Client: The target is a bacterial Rrf2 family transcriptional regulator: MAANSQFAMAIHILTMLAMADDANLKSDYIAASVNTNAVVIRRLLGQLSAAKLVISQTGAFGGTRLARCPREITLCEIYKAVSCGEVFALHGKAPSQDCPIGKNIEAVLCNLQKEIDRSVGEKLGQYHLQDLIEQIDEVQV

The starting minibinder is: DEQERKLAEIRRLLEELRGRISEEEYRRLYRRYERLQRRAAAGGSAERRETAMIFIGYFYRKLRERIRAAEARARRQ

Predicted complex (target, then binder):
Amino acid sequence: MAANSQFAMAIHILTMLAMADDANLKSDYIAASVNTNAVVIRRLLGQLSAAKLVISQTGAFGGTRLARCPREITLCEIYKAVSCGEVFALHGKAPSQDCPIGKNIEAVLCNLQKEIDRSVGEKLGQYHLQDLIEQIDEVQV
Amino acid sequence: DEQERKLAEIRRLLEELRGRISEEEYRRLYRRYERLQRRAAAGGSAERRETAMIFIGYFYRKLRERIRAAEARARRQ
Repeated sequence: MAANSQFAMAIHILTMLAMADDANLKSDYIAASVNTNAVVIRRLLGQLSAAKLVISQTGAFGGTRLARCPREITLCEIYKAVSCGEVFALHGKAPSQDCPIGKNIEAVLCNLQKEIDRSVGEKLGQYHLQDLIEQIDEVQV
Repeated sequence: DEQERKLAEIRRLLEELRGRISEEEYRRLYRRYERLQRRAAAGGSAERRETAMIFIGYFYRKLRERIRAAEARARRQ
């Protein structure tokens, strides 16, 4: 639940920054628009900064702006920047090795996990942030 | 103020585009300008005013890109 919200919130943040172009946006303004607390926004901005998707500055004219052209930012990059992990987790402890199922299940699921992760990345790589911005712009009436 | 100045620039860019794009596209762009103008006139909270300025700025940049595209097409003909 929370991981999926993080991707949606990250897209929301990046769309705001892209539409503001070179103007820095304050985290309080971003938090008001996303309708969440500033702590959540600051954490997401930290993740996006680490992925080099945003630039933050301090001071009276500080804030955050987009670091790269929205036509060049794929949704895959955004997803990887703020996702908490794989599509699904494997076992927390190694399964029993005395059972043929337990002995082999992690290898089977790891292969499935990798295949699903690759497919998600490929699909998200087909879309750029600019594509979403254009859709949002078109529905404003 | 800055909103009024930018809206005036948008109006000027729309008139520059009028002979260069279809009437259908021009009318769509003009309706968007009118919506931005109404939202700016309505005022409101600091958040609403900042949001209005962001959308005004975005539309202004979109119009400038459209003019450049129209100019590029004319040079190829």

Consultant: All the structures and binding changes here are a computer model's predictions, and none has been measured.

Client: The first trial changes the starting binder with R35E+Y58E. What happens?

Consultant: It underperforms in silico. In the baseline, R35 on the binder's second helix hydrogen-bonds to the backbone of target Q140, while Y58 on the third helix rests against target M19, I133 and D137. The variant has no reliable placement. Glutamate at 58 may suit neither the hydrophobic neighbors nor the negative D137, though either change could be responsible.

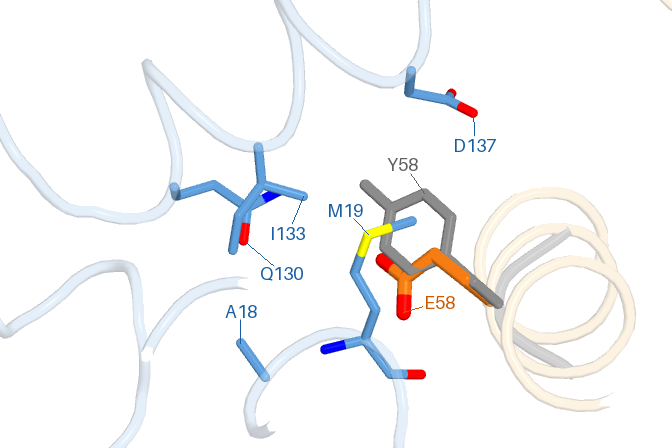
Y58E overlaid on the earlier pose near target M19, I133 and D137, with the old side chain gray, the new one orange and target residues blue. Dashes in these pictures mark polar contacts in a single prediction; the text goes by what most predictions agree on, which may be fewer bonds.

Client: What about E47L+R61L?

Consultant: Computed binding goes down, and the binder's position becomes uncertain. Binder E47 lies against target Y29 and A32. Binder R61 forms a salt bridge with target D21 and a hydrogen bond to the M19 backbone. Leucine's side chain can make neither bond, a plausible cause of the decline.

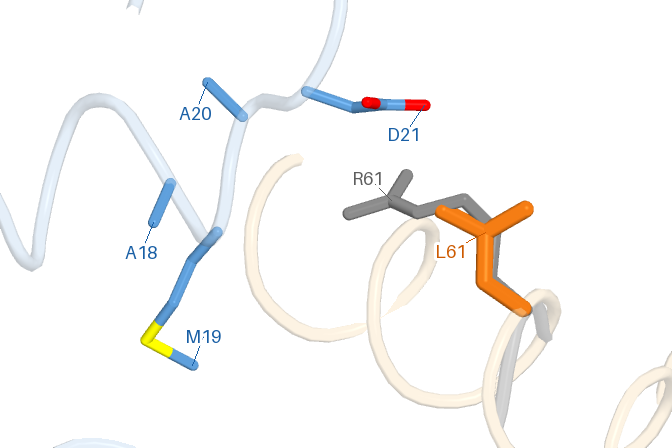
R61L overlaid on the earlier pose, beside target M19 and D21.

Client: How does R35K+Y58R fare?

Consultant: It is predicted to bind more weakly, with no dependable pose. Lysine keeps the charge at binder position 35 but has fewer hydrogen-bond donors. Arginine at 58 could in principle pair with target D137, yet it probably covers M19 and I133 less well than a ring does.

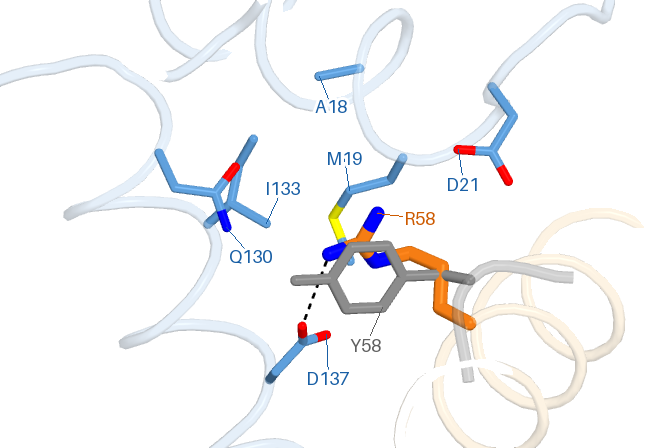
Y58R with target M19, I133 and D137.

Client: And Y58L+K62R?

Consultant: The pair is computed to be unfavorable. Binder K62 forms a salt bridge with target D137, which arginine could in principle keep, while leucine at 58 stays hydrophobic but gives up the broad aromatic face. The model cannot place this variant with confidence, so the effect of each change is unclear.

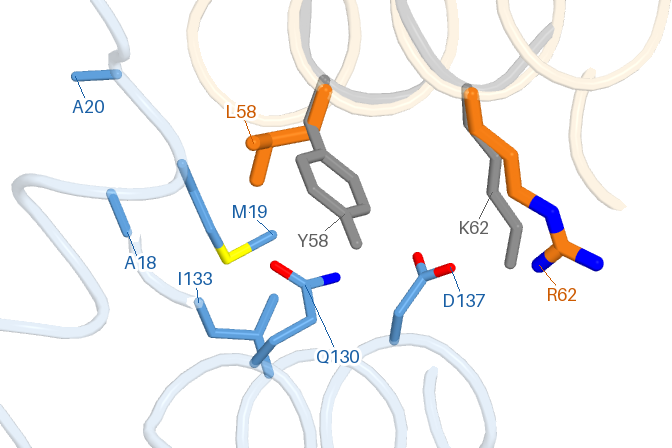
Y58L+K62R overlaid on the earlier pose, near target M19, I133 and D137.

Client: What does R35G+R61K do?

Consultant: It is predicted to impair binding, leaving no trustworthy pose. Glycine removes the side chain that reaches target Q140 and V141, and it tends to destabilize helices. Lysine at binder position 61 remains positive, but may struggle to engage target D21 and the M19 backbone together as arginine does.

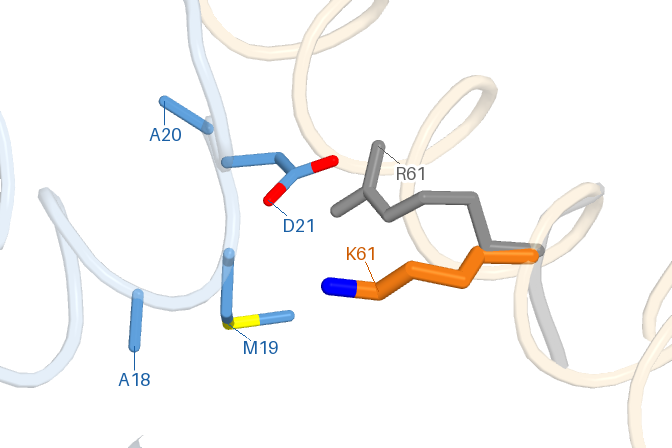
R61K overlaid on the earlier pose, beside target M19 and D21.

Client: What comes of E47F alone?

Consultant: It outperforms the starting design in silico and becomes the baseline. Phenylalanine, early in the binder's third helix, keeps glutamate's contacts with target Y29 and A32 and also reaches S33. An uncharged ring probably suits this patch of tyrosine and small side chains better than a carboxylate, which is costly to shield from water.

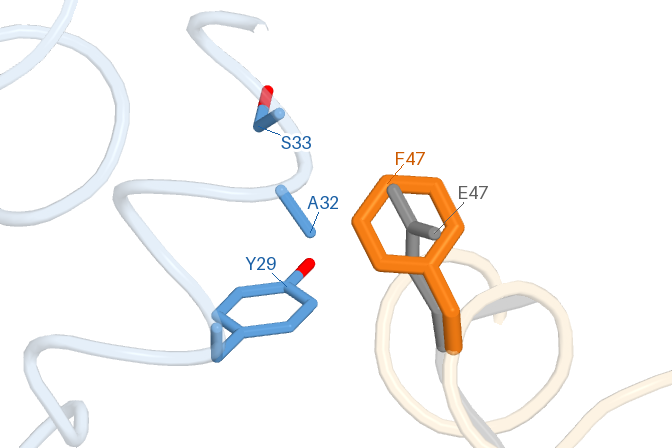
E47F with target Y29, A32 and S33.

Client: From there, how does F47L+Y58V do?

Consultant: Computed binding drops sharply, and no convincing pose remains. Two binder rings give way to smaller aliphatic groups, one facing target Y29, A32 and S33, the other facing M19, I133 and D137. Hydrophobic character alone seems insufficient at one or both sites.

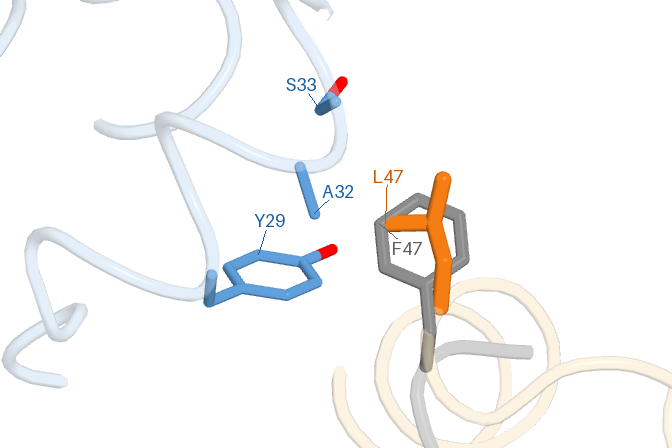
F47L with target Y29, A32 and S33.

Client: What about Y58L by itself?

Consultant: It is predicted to bind much more weakly, again without a reliable placement. This time the loss belongs to binder position 58 alone. Leucine is shorter than tyrosine and lacks its flat face, so it probably cannot span target M19, I133 and D137.

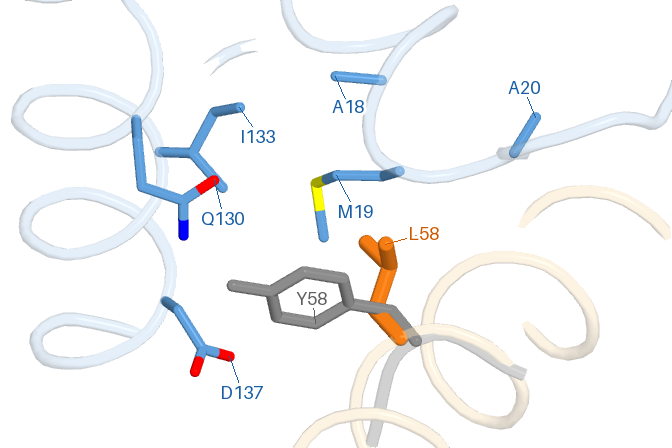
Y58L overlaid on the earlier pose, near target M19, I133 and D137.

Client: And R32T+F47M?

Consultant: That underperforms badly in silico, and the docking becomes uncertain. Threonine cannot reproduce the salt bridge from binder R32 to target D137, and flexible methionine replaces the rigid ring against target Y29. Either loss could account for the result.

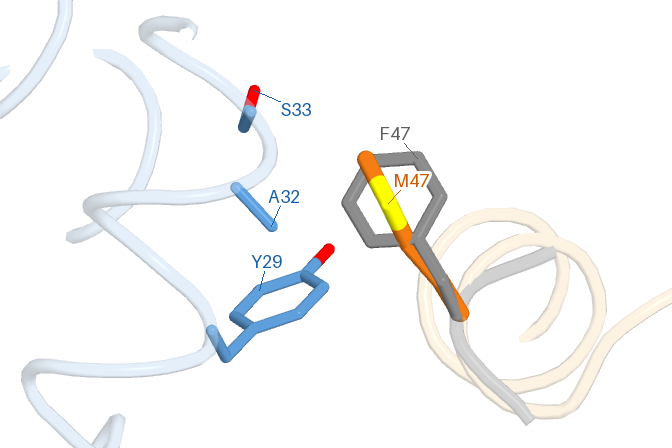
F47M with target Y29, A32 and S33.

Client: What is the result for F55I+Y58F?

Consultant: Predicted binding is essentially unchanged, so the baseline stays. Binder F58 touches target M19, I133 and D137 just as tyrosine does, suggesting that the ring matters more than the hydroxyl here. Binder I55 makes no consistent contact where phenylalanine meets target M19 and Q140, and the pair tolerates that loss.

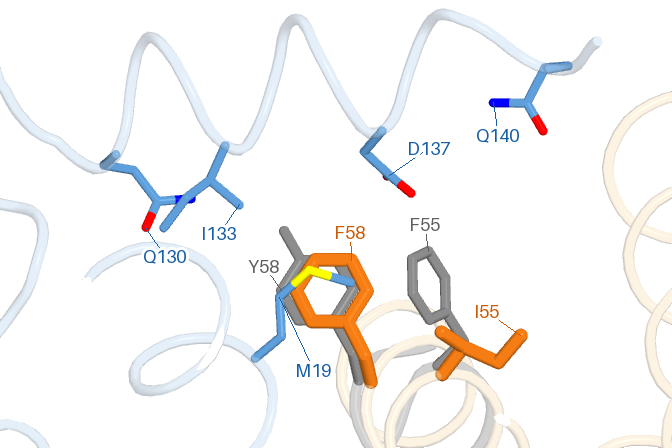
F55I+Y58F with target M19, I133, D137 and Q140.

Client: How about I54V+Y58S?

Consultant: It is computed to be strongly unfavorable, with no settled pose. Binder I54 nestles among target M19, A20, L25 and Y29. Valine trims that side chain while serine removes the ring at 58, so both changes probably strip away packing around M19.

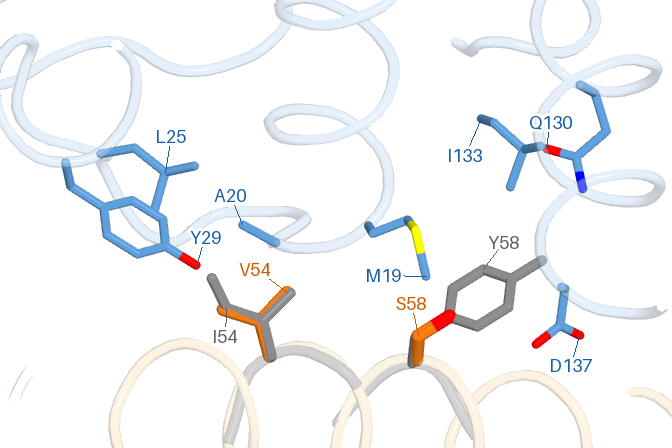
I54V+Y58S overlaid on the earlier pose, near target M19, L25, Y29 and I133.

Client: What happens with F55D?

Consultant: Computed binding falls steeply, and the model finds no reliable arrangement. Isoleucine is tolerated at this binder position alongside Y58F, so losing the ring is an unlikely full explanation. Aspartate probably does harm by placing a charge beside hydrophobic target M19, and it is also a poor helix former.

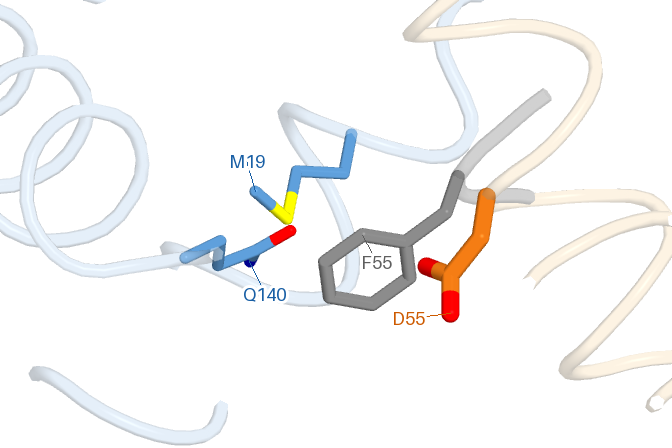
F55D with target M19 and Q140.

Client: And with R35E+E50Q?

Consultant: This is predicted to improve binding, and both changes enter the baseline. Binder R35 by now only grazes target Q140 and V141, and glutamate just brushes Q140. Binder Q50 lies against target Y29 as E50 does, without the charge. Such similar contacts do not explain the gain or show which change supplies it.

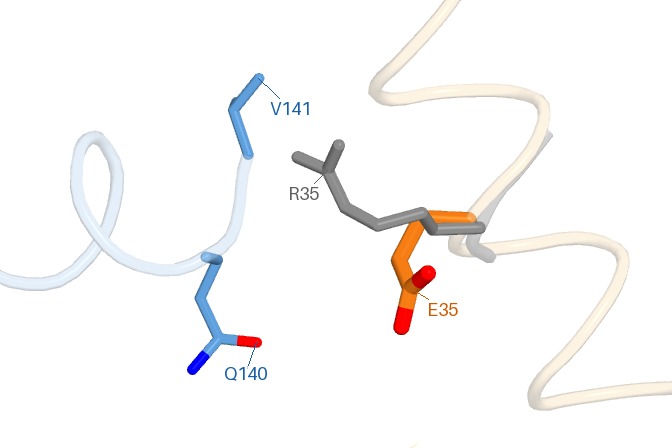
R35E with target Q140 and V141.

Client: How does Q50L+T51I turn out?

Consultant: It is predicted to impair binding severely, and the pose is no longer dependable. Both binder positions face target Y29, with Q50 resting against it and T51 hydrogen-bonding to it. Isoleucine has no hydroxyl and adds bulk, which may be the problem, although leucine could contribute too.

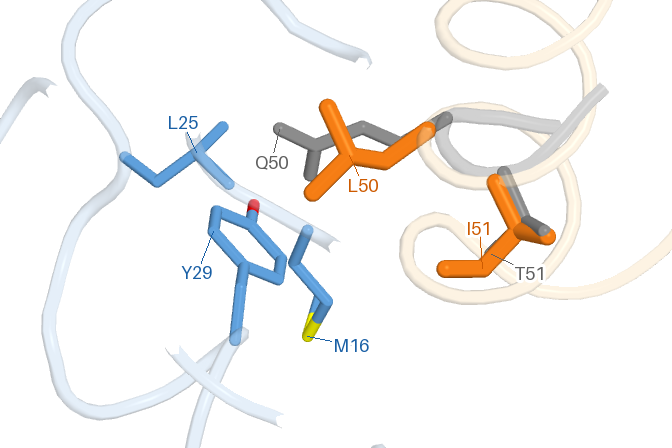
Q50L+T51I with target M16, L25 and Y29.

Client: What about R39L+I54L?

Consultant: The design is predicted to bind more tightly and becomes the baseline. Binder R39 hardly reaches target Q140, whereas L39 settles against V141, a natural hydrophobic partner. Binder L54 keeps target M19 and A20 but loses L25 and Y29.

Hydrogen bonds also appear elsewhere, from binder R32 to the target V139 backbone, from the binder T51 backbone to target Y29, and from binder Y58 to target Q130. That suggests a small reseating of the binder, which cannot be credited to either change alone.

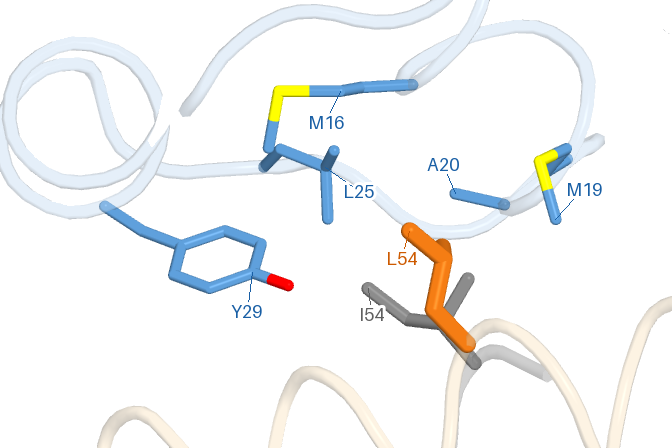
I54L with target M19, A20, L25 and Y29.

Client: What does F47T+R61V give?

Consultant: Computed binding goes down a long way. Binder T47 retains target Y29 but no longer reaches A32 or S33. Binder V61 still touches target D21, but without the salt bridge or the hydrogen bond to the M19 backbone. Both shorter side chains give up contacts, so both may contribute.

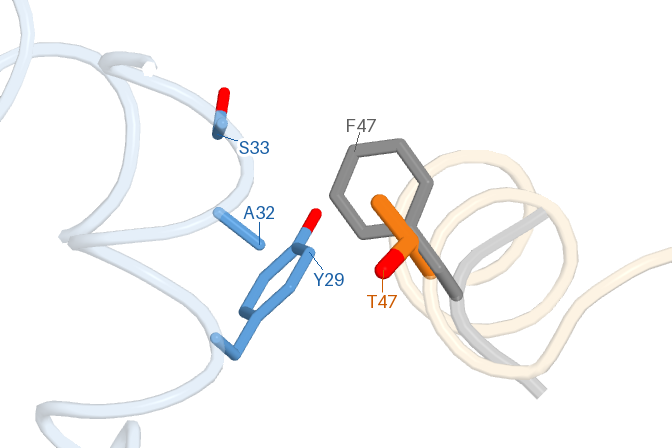
F47T with target Y29, A32 and S33.

Client: And L39Q+K62P?

Consultant: It underperforms by a wide margin in silico. Binder Q39 loses the packing on target V141, and P62 loses the salt bridge to D137 and probably distorts the third helix. Binder R32's hydrogen bonds to the target D137 and V139 backbone also vanish, as does the bond from the binder T51 backbone to target Y29.

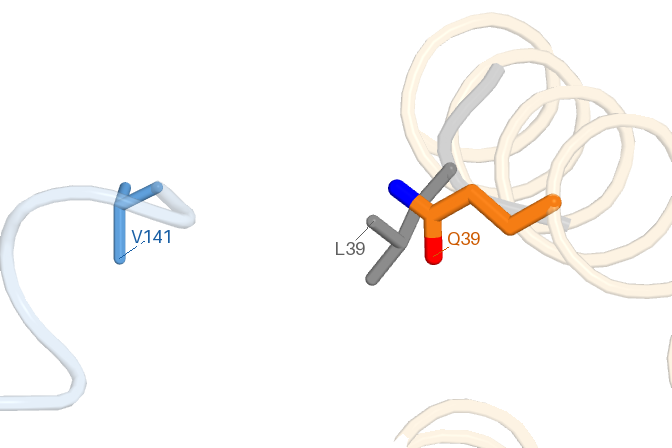
L39Q with target V141.

Client: How does L39V+K62Y compare?

Consultant: The pair is computed to be highly unfavorable. Neither new side chain holds a steady contact. Valine may be too short to reach target V141, and tyrosine has no positive charge for D137. Binder R32 again loses its hydrogen bonds to the target backbone, and binder F55 loses V141, suggesting a looser hold on the target's C-terminal tail.

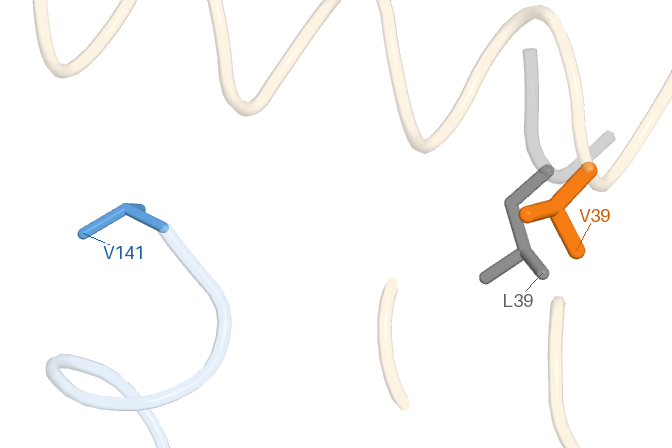
L39V with target V141.

Client: What about the reversal, E35R?

Consultant: It is predicted to bind more weakly, so E35 stays. Arginine gains a hydrogen bond to the target Q140 backbone and packs against V141, residues that glutamate only skims. However, binder R32 loses its bonds to the target D137 and V139 backbone, and binder L39 loses V141. Arginine seems to compete with its neighbors for the tail, making its own contacts at the expense of theirs.

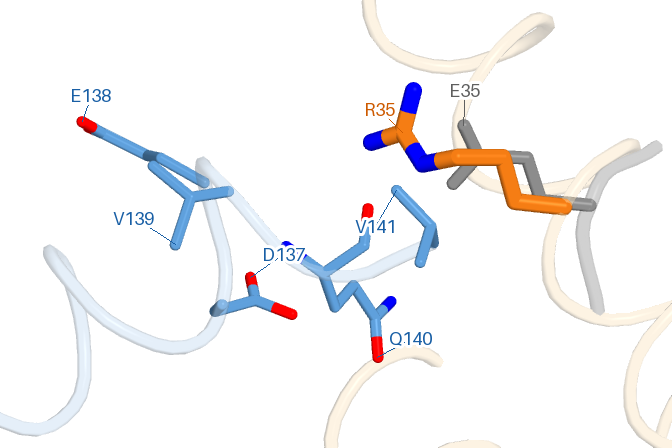
E35R with target D137, V139, Q140 and V141.

Client: Which design is best overall?

Consultant: The one carrying R35E+R39L+E47F+E50Q+I54L. It is predicted to bind much more tightly than the start, with a confidently modelled interface.

Its sequence is: DEQERKLAEIRRLLEELRGRISEEEYRRLYRRYEELQRLAAAGGSAFRRQTAMLFIGYFYRKLRERIRAAEARARRQ

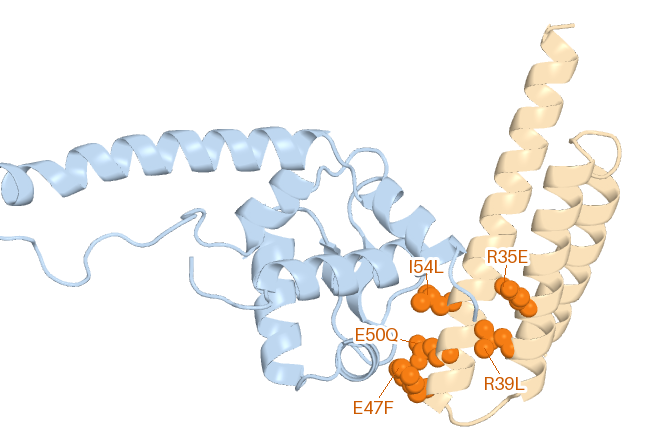
The final complex, with the target pale blue, the binder pale orange and the side chains that differ from the start shown as orange spheres.

Client: So what does this target want from a binder?

Consultant: The predictions favor a helix that lays hydrophobic side chains around target M19. Binder position 58 needs an aromatic ring spanning M19, I133 and D137, with leucine at 54 and a nonpolar residue at 55 beside it. At the target's Y29 patch, they favor phenylalanine at binder position 47, accompanied by Q50 and the hydrogen-bonding T51.

Around that core, the modelled interface pairs binder R32 and K62 with target D137, R61 with D21, and E65 with R71. These pairs look worth keeping, although none is tested by a single change. At the target's tail, the predictions favor binder L39 against V141 and glutamate over arginine at 35, which appears to leave R32 free to bond with the backbone.

They disfavor aspartate at 55, nonaromatic residues at 58 and, less certainly, smaller side chains at 39 and 47 or proline within the binding helix. A new contact is best judged together with what its neighbors lose.